# Antibody mutations at a charged surface of PTS glucose transporter subunit IIB

This site on PTS glucose transporter subunit IIB mixes acidic, basic and amide side chains on helices and loops beside a short hydrophobic strand. A binder, here an antibody Fv, must accommodate both signs of charge and compensate polar groups for the water they lose on burial. All structures and binding outcomes below come from computation, and none has been measured.

Target sequence: MTKQMTKIIFLTIITLGFIWIKWNKEKKAKNTIYQSNKLPFKVEQLVSALGTKENIDNFEVKISRLVVTVKSNNKVDTEALKELKGVSGILLSSSKVSITLGEYANETLRQLEQQVK

Starting Fv: VH: DVQLQESGPSLVKPSQTLSLTCSVTGDSVSDYRWSWIRKFPGNRLEYMGFVRPDGSAGYNPSLKSRISITRDTSKNQYYLDLNSVTTEDTATYYCANNNMDYWGQGTLVTVSA VL: DIVLTQSPATLSVTPGNSVSLSCRASQSVEFFLHWYQQKSHESPRLLIKYATMLFSGIPSRFSGSGSGTDFTLSINSVETEDFGMYFCQQSNSSPRTFGGGTKLEIK

The two are predicted to dock like this:
């Protein structure tokens, strides 16, 4: 969505002053500029869809994706994950679930750390 | 290893309710969604629905008014009830786990007068 | 409902030859397409998960390819134990649906 990209660029420009200076000095691969501090879903729904906290071994954010290591792939409810507002993609392997969350990735990580770790 | 076993009557009369039990060993019915599938004569497979860990269910819209899927965590079983059956409900009924990599052996249910 | 159309309906093959089975979806299922084998009087057996992932314990002569709407199950050097029905199944959209099947039989 070009609209989403335009909003991200616009918000970056609005945050002027010393943020502008830091941005110019950080011309290397700093990740997505905008990250939401609110989720359009309850993190409890995500944990349930991943097979509860007992099924979660580890999780991390890579840019706009939450990557979750699980004990059993069979306990992951991919249909429920796809129904969560803010999820735009899911990739599965035998032990990992990668969830594309875009602007919601960092806040999801923060809330998971409070509920699981 | 997960094992599933269907049980229930093999013959049901039209207009009655078809009721089946799936007994699960090696995994818990409260851990993830569990499914019912049926295979008609002529090799057509139909996904009927599932029950979630919280006890809620999801159903194929073609069966929505007639189907109920429930579970009993203390017995590690889940159930299929299909109301108002007709001869067109004659099929082999399977239970399966979420990924459908473990299936029961199947039970043939015949609907006839 | 997403309709999965399998072709051909029947495929006759001499053991040792290779075959390809087609599954076409009425709308995109991304990679949420799975392949099953079912022999007479047996339950379905999962072969391929998520279009291309060979399931544990399945011989490497089986492989899957495709994404979106067009999918292929390939069997390299068919063995006599491979004869039976093959079904594709999608889990992209509720309800989950199956294809009509391809019967693989000895020529």
């Amino acid at each position: 969505m070009t609209k989403q990209m335009t909003k991200i660029i616009f918000l970056t420009i609005i945050t002027l002053g010393f943020i502008w200076i830091k941005w110019n000095k950080e011309k290397k691969a700093k990740n997505t500029i905008y990250q939401s501090n609110k989720l359009p879903f309850k993190v409890e729904q995500l944990v349930s869809a991943l097979g509860t906290k007992e099924n979660i071994d580890n999780f991390e954010v890579k840019i706009s994706r939450l990557v979750v290591t699980v004990k059993s792939n069979n306990k992951v409810d991919t249909e429920a994950l796809k129904e969560l507002k803010g999820v735009s993609g899911i990739l599965l392997s035998s032990s990992k679930v990668s969830i594309t969350l875009g602007e919601y990735a960092n806040e999801t990580l923060r809330q998971l750390e409070q509920q699981v770790k | 290893d997960v094992q599933l076993q269907e049980s229930g009557p093999s013959l049901v009369k039209p207009s009655q309710t078809l009721s089946l039990t799936c007994s699960v060993t090696g995994d818990s019915v409260s851990d993830y969604r569990w499914s019912w599938i049926r295979k008609f004569p002529g090799n057509r497979l139909e996904y009927m629905g599932f029950v979630r860990p919280d006890g809620s269910a999801g159903y194929n819209p073609s069966l929505k008014s007639r189907i109920s899927i429930t579970r009993d965590t203390s017995k590690n079983q889940y159930y299929l009830d299909l109301n108002s059956v007709t001869t067109e409900d004659t099929a082999t009924y399977y239970c399966a786990n979420n990924n459908m990599d473990y299936w029961g052996q199947g039970t043939l249910v015949t609907v006839s007068a | 409902d997403i309709v999965l159309t399998q072709s051909p309906a029947t495929l006759s093959v001499t053991p040792g030859n290779s075959v390809s089975l087609s599954c076409r979806a009425s709308q995109s299922v991304e990679f949420f397409l799975h392949w099953y084998q079912q022999k007479s009087h047996e339950s379905p057996r999962l072969l391929i998960k998520y279009a291309t992932m060979l399931f544990s314990g399945i011989p490497s002569r089986f492989s899957g390819s495709g994404s979106g709407t067009d999918f292929t199950l390939s069997i390299n050097s068919v063995e006599t134990e491979d004869f039976g029905m093959y079904f594709c199944q999608q889990s992209n959209s509720s309800p989950r649906t199956f294809g009509g099947g391809t019967k693989l039989e000895i020529k």

HC and LC denote the antibody's heavy and light chains, and numbering runs sequentially along each chain. Each candidate is made from, and compared with, the parent sequence, meaning the best design so far.

## 1. LC M53S

LC M53S is expected to leave binding about as it is. In CDR-L2, Met53 rests against target Ser93, whereas the shorter serine finds no lasting partner. Elsewhere, HC Arg52 gains a salt bridge to target Glu83. The methionine contact may be worth little, or the new bridge may offset its loss. Methionine stays.

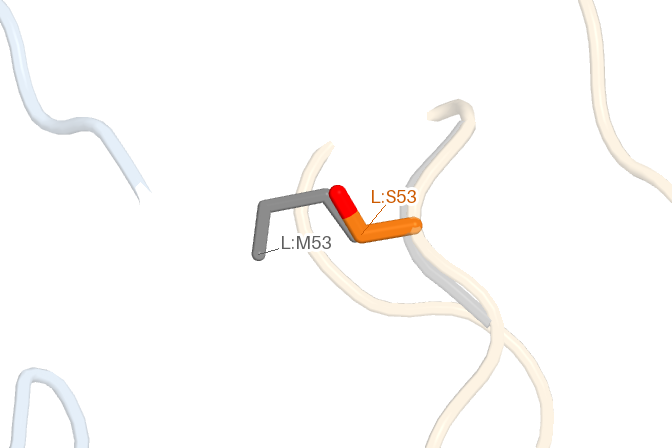
LC M53S, with the old side chain gray and the new one orange; target residues, blue in other close-ups, are too distant to be drawn. Throughout, dashed lines are the polar contacts of just the one model drawn; the discussion ignores those that don't recur across predictions.

## 2. HC R33N

Predicted affinity following HC R33N falls far below that of the parent sequence. Arg33 in CDR-H1 lies against target Asp77 and forms a salt bridge with it. The asparagine variant cannot be placed reliably, but a short, neutral amide presumably lacks both the reach and the charge for this pairing. Arginine is kept.

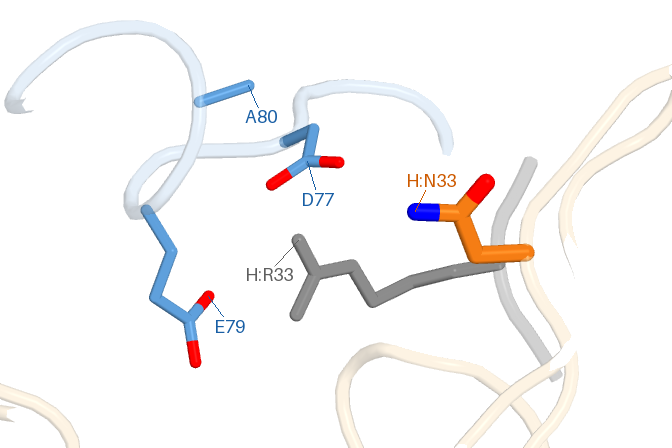
HC R33N overlaid on the parent pose, with target Asp77, Glu79 and Ala80.

## 3. LC F31Y

The binder with LC F31Y roughly matches the parent sequence in predicted binding. Phe31 in CDR-L1 only grazes target Ile90 and Leu91, while tyrosine hydrogen-bonds to the backbone of target Ile90 and Leu92. These bonds may merely repay the cost of desolvating the hydroxyl. The mutation is not carried forward.

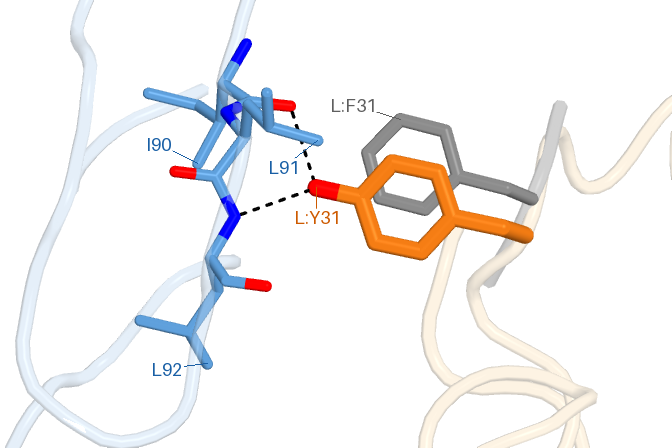
LC F31Y beside target Ile90, Leu91 and Leu92.

## 4. HC N98Y

HC N98Y is expected to weaken binding greatly. Asn98 in CDR-H3 hydrogen-bonds to the backbone of target Val76, and the tyrosine variant has no well-defined binding mode. A large, rigid ring may not fit so close to the target's main chain. The parent sequence stands.

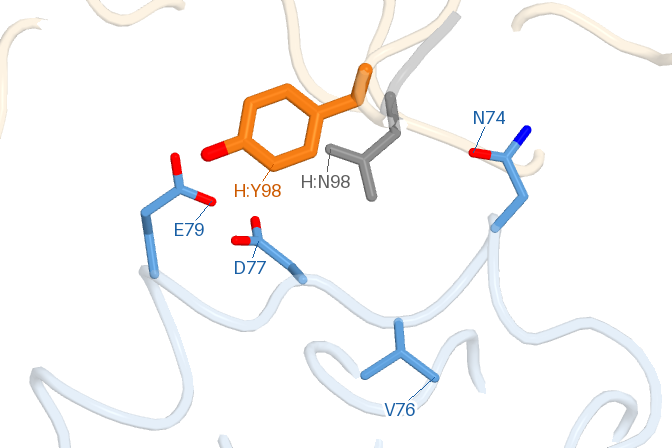
HC N98Y overlaid on the parent pose, with target Asn74, Val76, Asp77 and Glu79.

## 5. LC F32W

Computed affinity drops sharply with LC F32W. Phe32 in CDR-L1 sits against target Lys82, whose methylene groups offer a nonpolar surface to a ring. The tryptophan's contacts are uncertain, although its larger indole plausibly crowds this spot. Phenylalanine is retained.

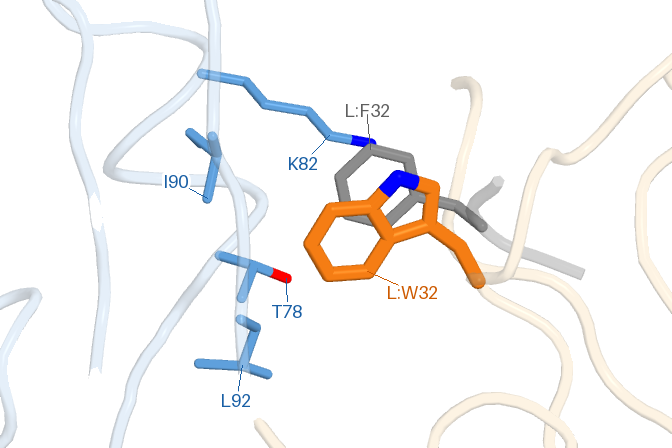
LC F32W with target Thr78, Lys82, Ile90 and Leu92.

## 6. LC F32I + LC N92E

The binder with LC F32I + LC N92E is predicted to underperform the parent sequence. Both original residues engage target Lys82: Phe32 by packing, and Asn92 in CDR-L3 through backbone and side-chain hydrogen bonds. Glutamate could in principle pair with the lysine, but no dependable structure supports this. The two effects cannot be separated, and both mutations are dropped.

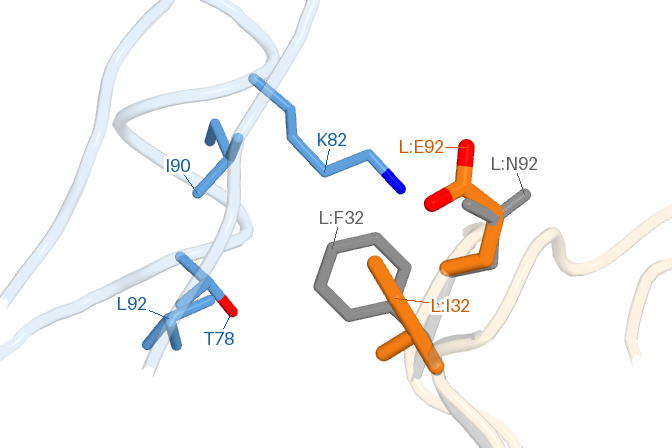
LC F32I + LC N92E overlaid on the parent pose, with target Thr78, Lys82, Ile90 and Leu92.

## 7. LC F32Y

LC F32Y is expected to weaken binding. It adds only a hydroxyl to the ring that meets target Lys82, yet the complex is no longer modelled with confidence. Together with the tryptophan result, this suggests a space suited to phenylalanine's size and nonpolar edge. Phe32 remains.

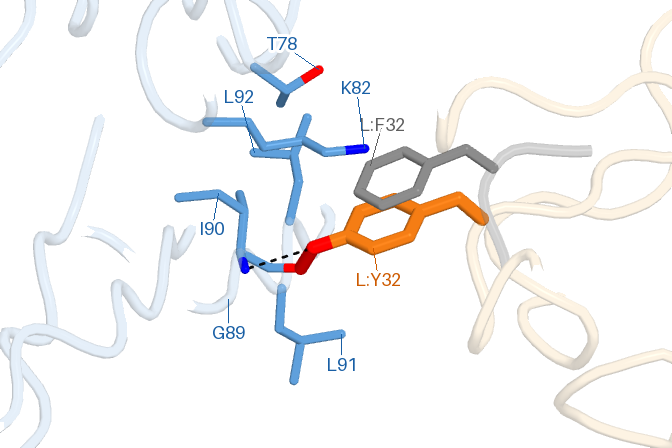
LC F32Y with target Thr78, Lys82 and Gly89 through Leu92.

## 8. LC N92W

Relative to the parent sequence, modelled affinity decreases after LC N92W. The mutation removes the amide that hydrogen-bonds to target Lys82, and where the indole settles is unclear. Lost polar bonding or added bulk could be responsible. Asparagine is kept.

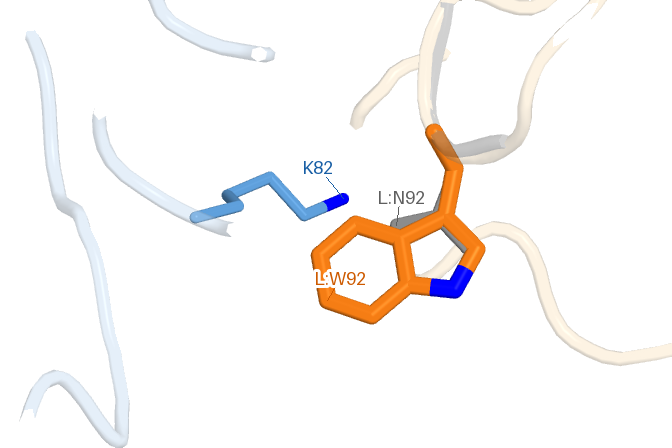
LC N92W overlaid on the parent pose, with target Lys82.

## 9. LC S94K

The binder with LC S94K is predicted to outbind the parent sequence. Ser94 in CDR-L3 makes no persistent contact, whereas lysine reaches target Glu83, lying along it and forming a salt bridge. HC Arg52 also gains a bridge to that glutamate, and HC Tyr32 gains packing with target Gly51 and Thr52. A long, positive side chain appears to suit this acidic patch. LC S94K joins the parent sequence.

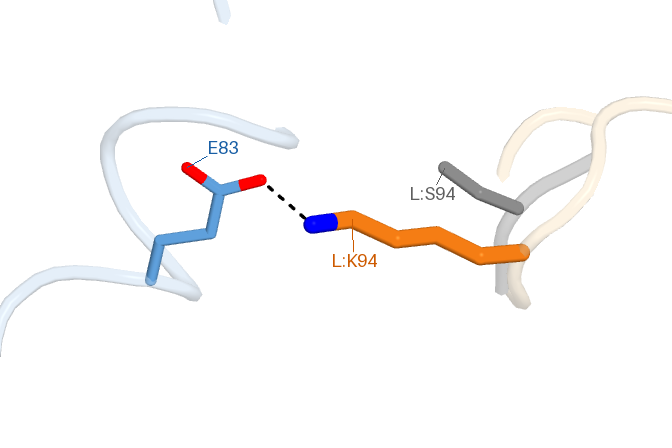
LC S94K beside target Glu83.

## 10. LC M53T + LC K94Y

LC M53T + LC K94Y is expected to weaken binding. LC Thr53 gives up methionine's contact with target Ser93 and only brushes target Asn74. LC Tyr94 loses the packing and salt bridge with target Glu83 and scarcely reaches target Glu79. New contacts from HC Asn98, HC Asn99 and LC Tyr50 do not make up the difference. Since serine is tolerated at LC position 53, the lost charge pair is the likelier cause, though it is not isolated. Neither mutation is kept.

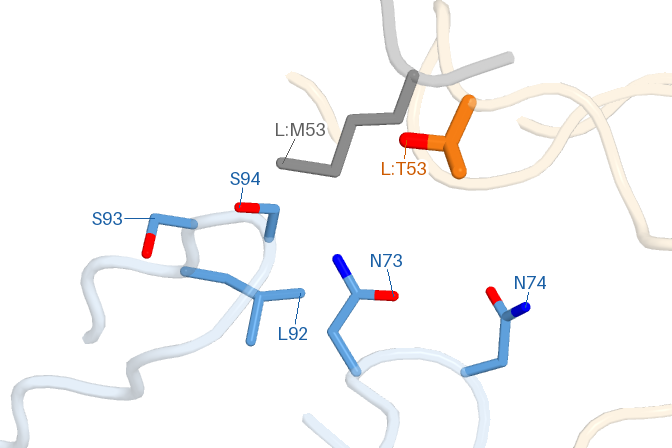
LC M53T with target Asn73, Asn74, Leu92, Ser93 and Ser94.

## 11. HC R52Y + HC N98E

Predicted affinity decreases steeply following HC R52Y + HC N98E. In the parent sequence, Arg52 in CDR-H2 pairs with target Glu83, and HC Asn98 now hydrogen-bonds to target Asp77. The candidate's geometry is unresolved. Removing a positive charge and adding a negative one near these carboxylates could both be costly, and the pair is discarded.

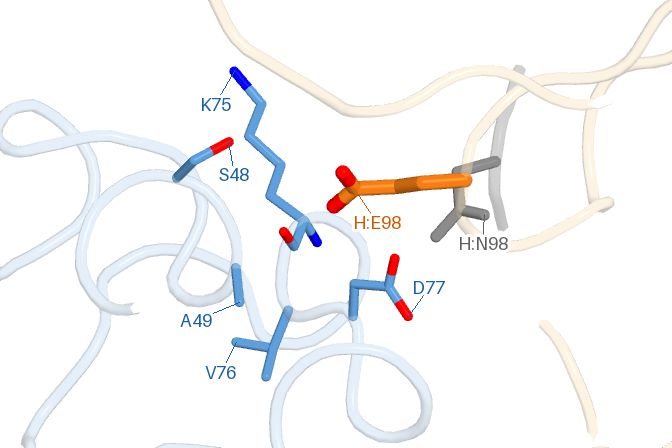
HC N98E with target Ser48, Ala49, Lys75, Val76 and Asp77.

## 12. HC R33F + LC K94H

The binder with HC R33F + LC K94H is computed to underperform the parent sequence by a wide margin. HC Arg33 at this stage bridges target Asp77 and Glu83 and touches target Ala80, while LC Lys94 pairs with the same glutamate. No trustworthy arrangement emerges for the candidate, but phenylalanine and a mostly neutral histidine are unlikely to replace those charge pairs. Both basic residues stay.

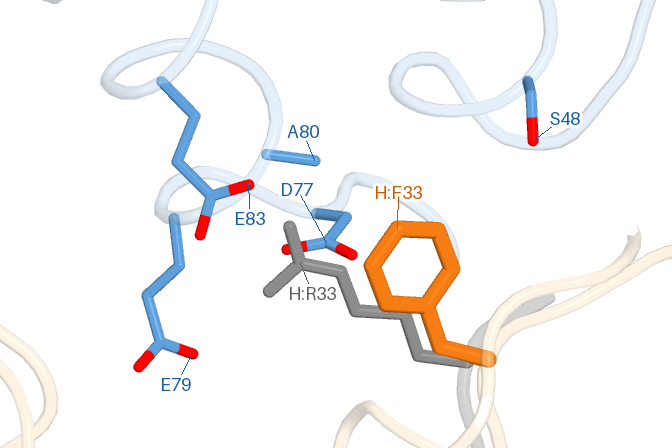
HC R33F overlaid on the parent pose, with target Ser48, Asp77, Glu79, Ala80 and Glu83.

## 13. HC D31K

HC D31K is expected to improve binding. Asp31 in CDR-H1, paired with target Lys75 at the start, by now contacts target Thr52 and makes a backbone hydrogen bond to target Ser48. Lysine keeps the threonine contact and trades the hydrogen bond for a salt bridge to target Glu54, probably the source of the gain. Elsewhere, LC Met53 gains packing with target Leu92, HC Tyr32 leaves target Thr52, and HC Asn99 loses its bond to the backbone of target Asn74. HC D31K is carried forward.

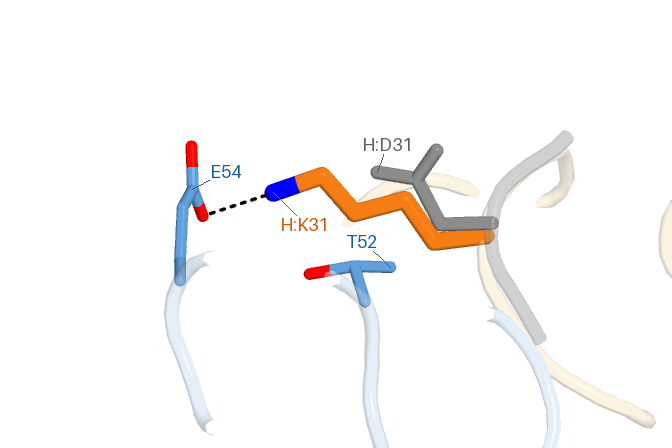
HC D31K beside target Thr52 and Glu54.

## 14. HC N98L + LC S91R

Modelled affinity increases greatly following HC N98L + LC S91R. HC Leu98 exchanges the hydrogen bond to target Asp77 for packing against target Lys75 and Asp77. In CDR-L3, Ser91 skims target Glu79 and Lys82, and arginine only skims the glutamate. HC Arg33 shifts its packing to target Glu79 and bridges it in place of target Glu83, while framework LC Lys49 gains a hydrogen bond to target Asn73.

Leucine may fit where tyrosine cannot, and arginine may add longer-range attraction to the acidic patch. Neither is tested alone, so the credit belongs to the pair, and both enter the parent sequence.

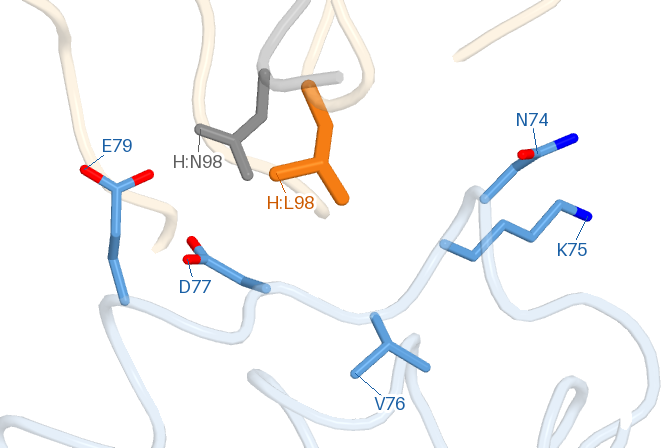
HC N98L with target Asn74, Lys75, Val76, Asp77 and Glu79.

## 15. HC R33T

The binder with HC R33T falls far short of the parent sequence in predicted binding. Arginine's salt bridges to target Asp77 and Glu79 give way to a glancing contact with the aspartate. HC Leu98 also loses its packing with target Lys75, as does LC Lys94 with target Glu83, and HC Asn99 redirects its hydrogen bonding to the target backbone. Lost charge and reach again seem the best explanation. Arginine is retained.

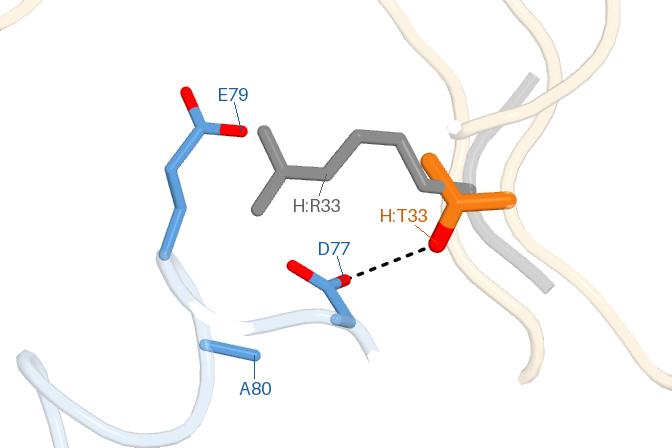
HC R33T with target Asp77, Glu79 and Ala80.

## Final design and target preferences

The best design is candidate 14, which carries HC D31K + HC N98L + LC S91R + LC S94K. It is predicted to bind far better than the starting Fv, with a confidently modelled interface.

Final Fv: VH: DVQLQESGPSLVKPSQTLSLTCSVTGDSVSKYRWSWIRKFPGNRLEYMGFVRPDGSAGYNPSLKSRISITRDTSKNQYYLDLNSVTTEDTATYYCANLNMDYWGQGTLVTVSA VL: DIVLTQSPATLSVTPGNSVSLSCRASQSVEFFLHWYQQKSHESPRLLIKYATMLFSGIPSRFSGSGSGTDFTLSINSVETEDFGMYFCQQRNSKPRTFGGGTKLEIK

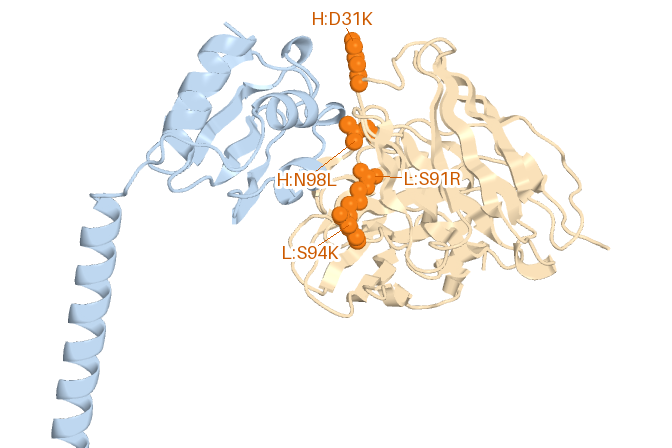
The final complex, with the target pale blue, the binder pale orange and side chains that differ from the start as orange spheres.

The predictions favor long, positive side chains facing the target's carboxylates: HC Arg33 at Asp77 and Glu79, LC Lys94 at Glu83, and HC Lys31 at Glu54. LC Arg96, never varied, also pairs with target Glu79. They further favor a medium-sized aliphatic residue, HC Leu98, against target Lys75 and Asp77, at least when accompanied by LC Arg91.

Among the residues tried, target Lys82 is best served by the plain ring of LC Phe32 and the small amide of LC Asn92. LC Phe31, Tyr50 and Met53 cover target Leu92, with some latitude at LC positions 31 and 53. The predictions argue against neutral residues at HC position 33, tyrosine at HC position 98, and larger side chains at LC positions 32 and 92. Less directly, the paired mutations warn against giving up LC Lys94 or making the binder more negative beside the acidic patch.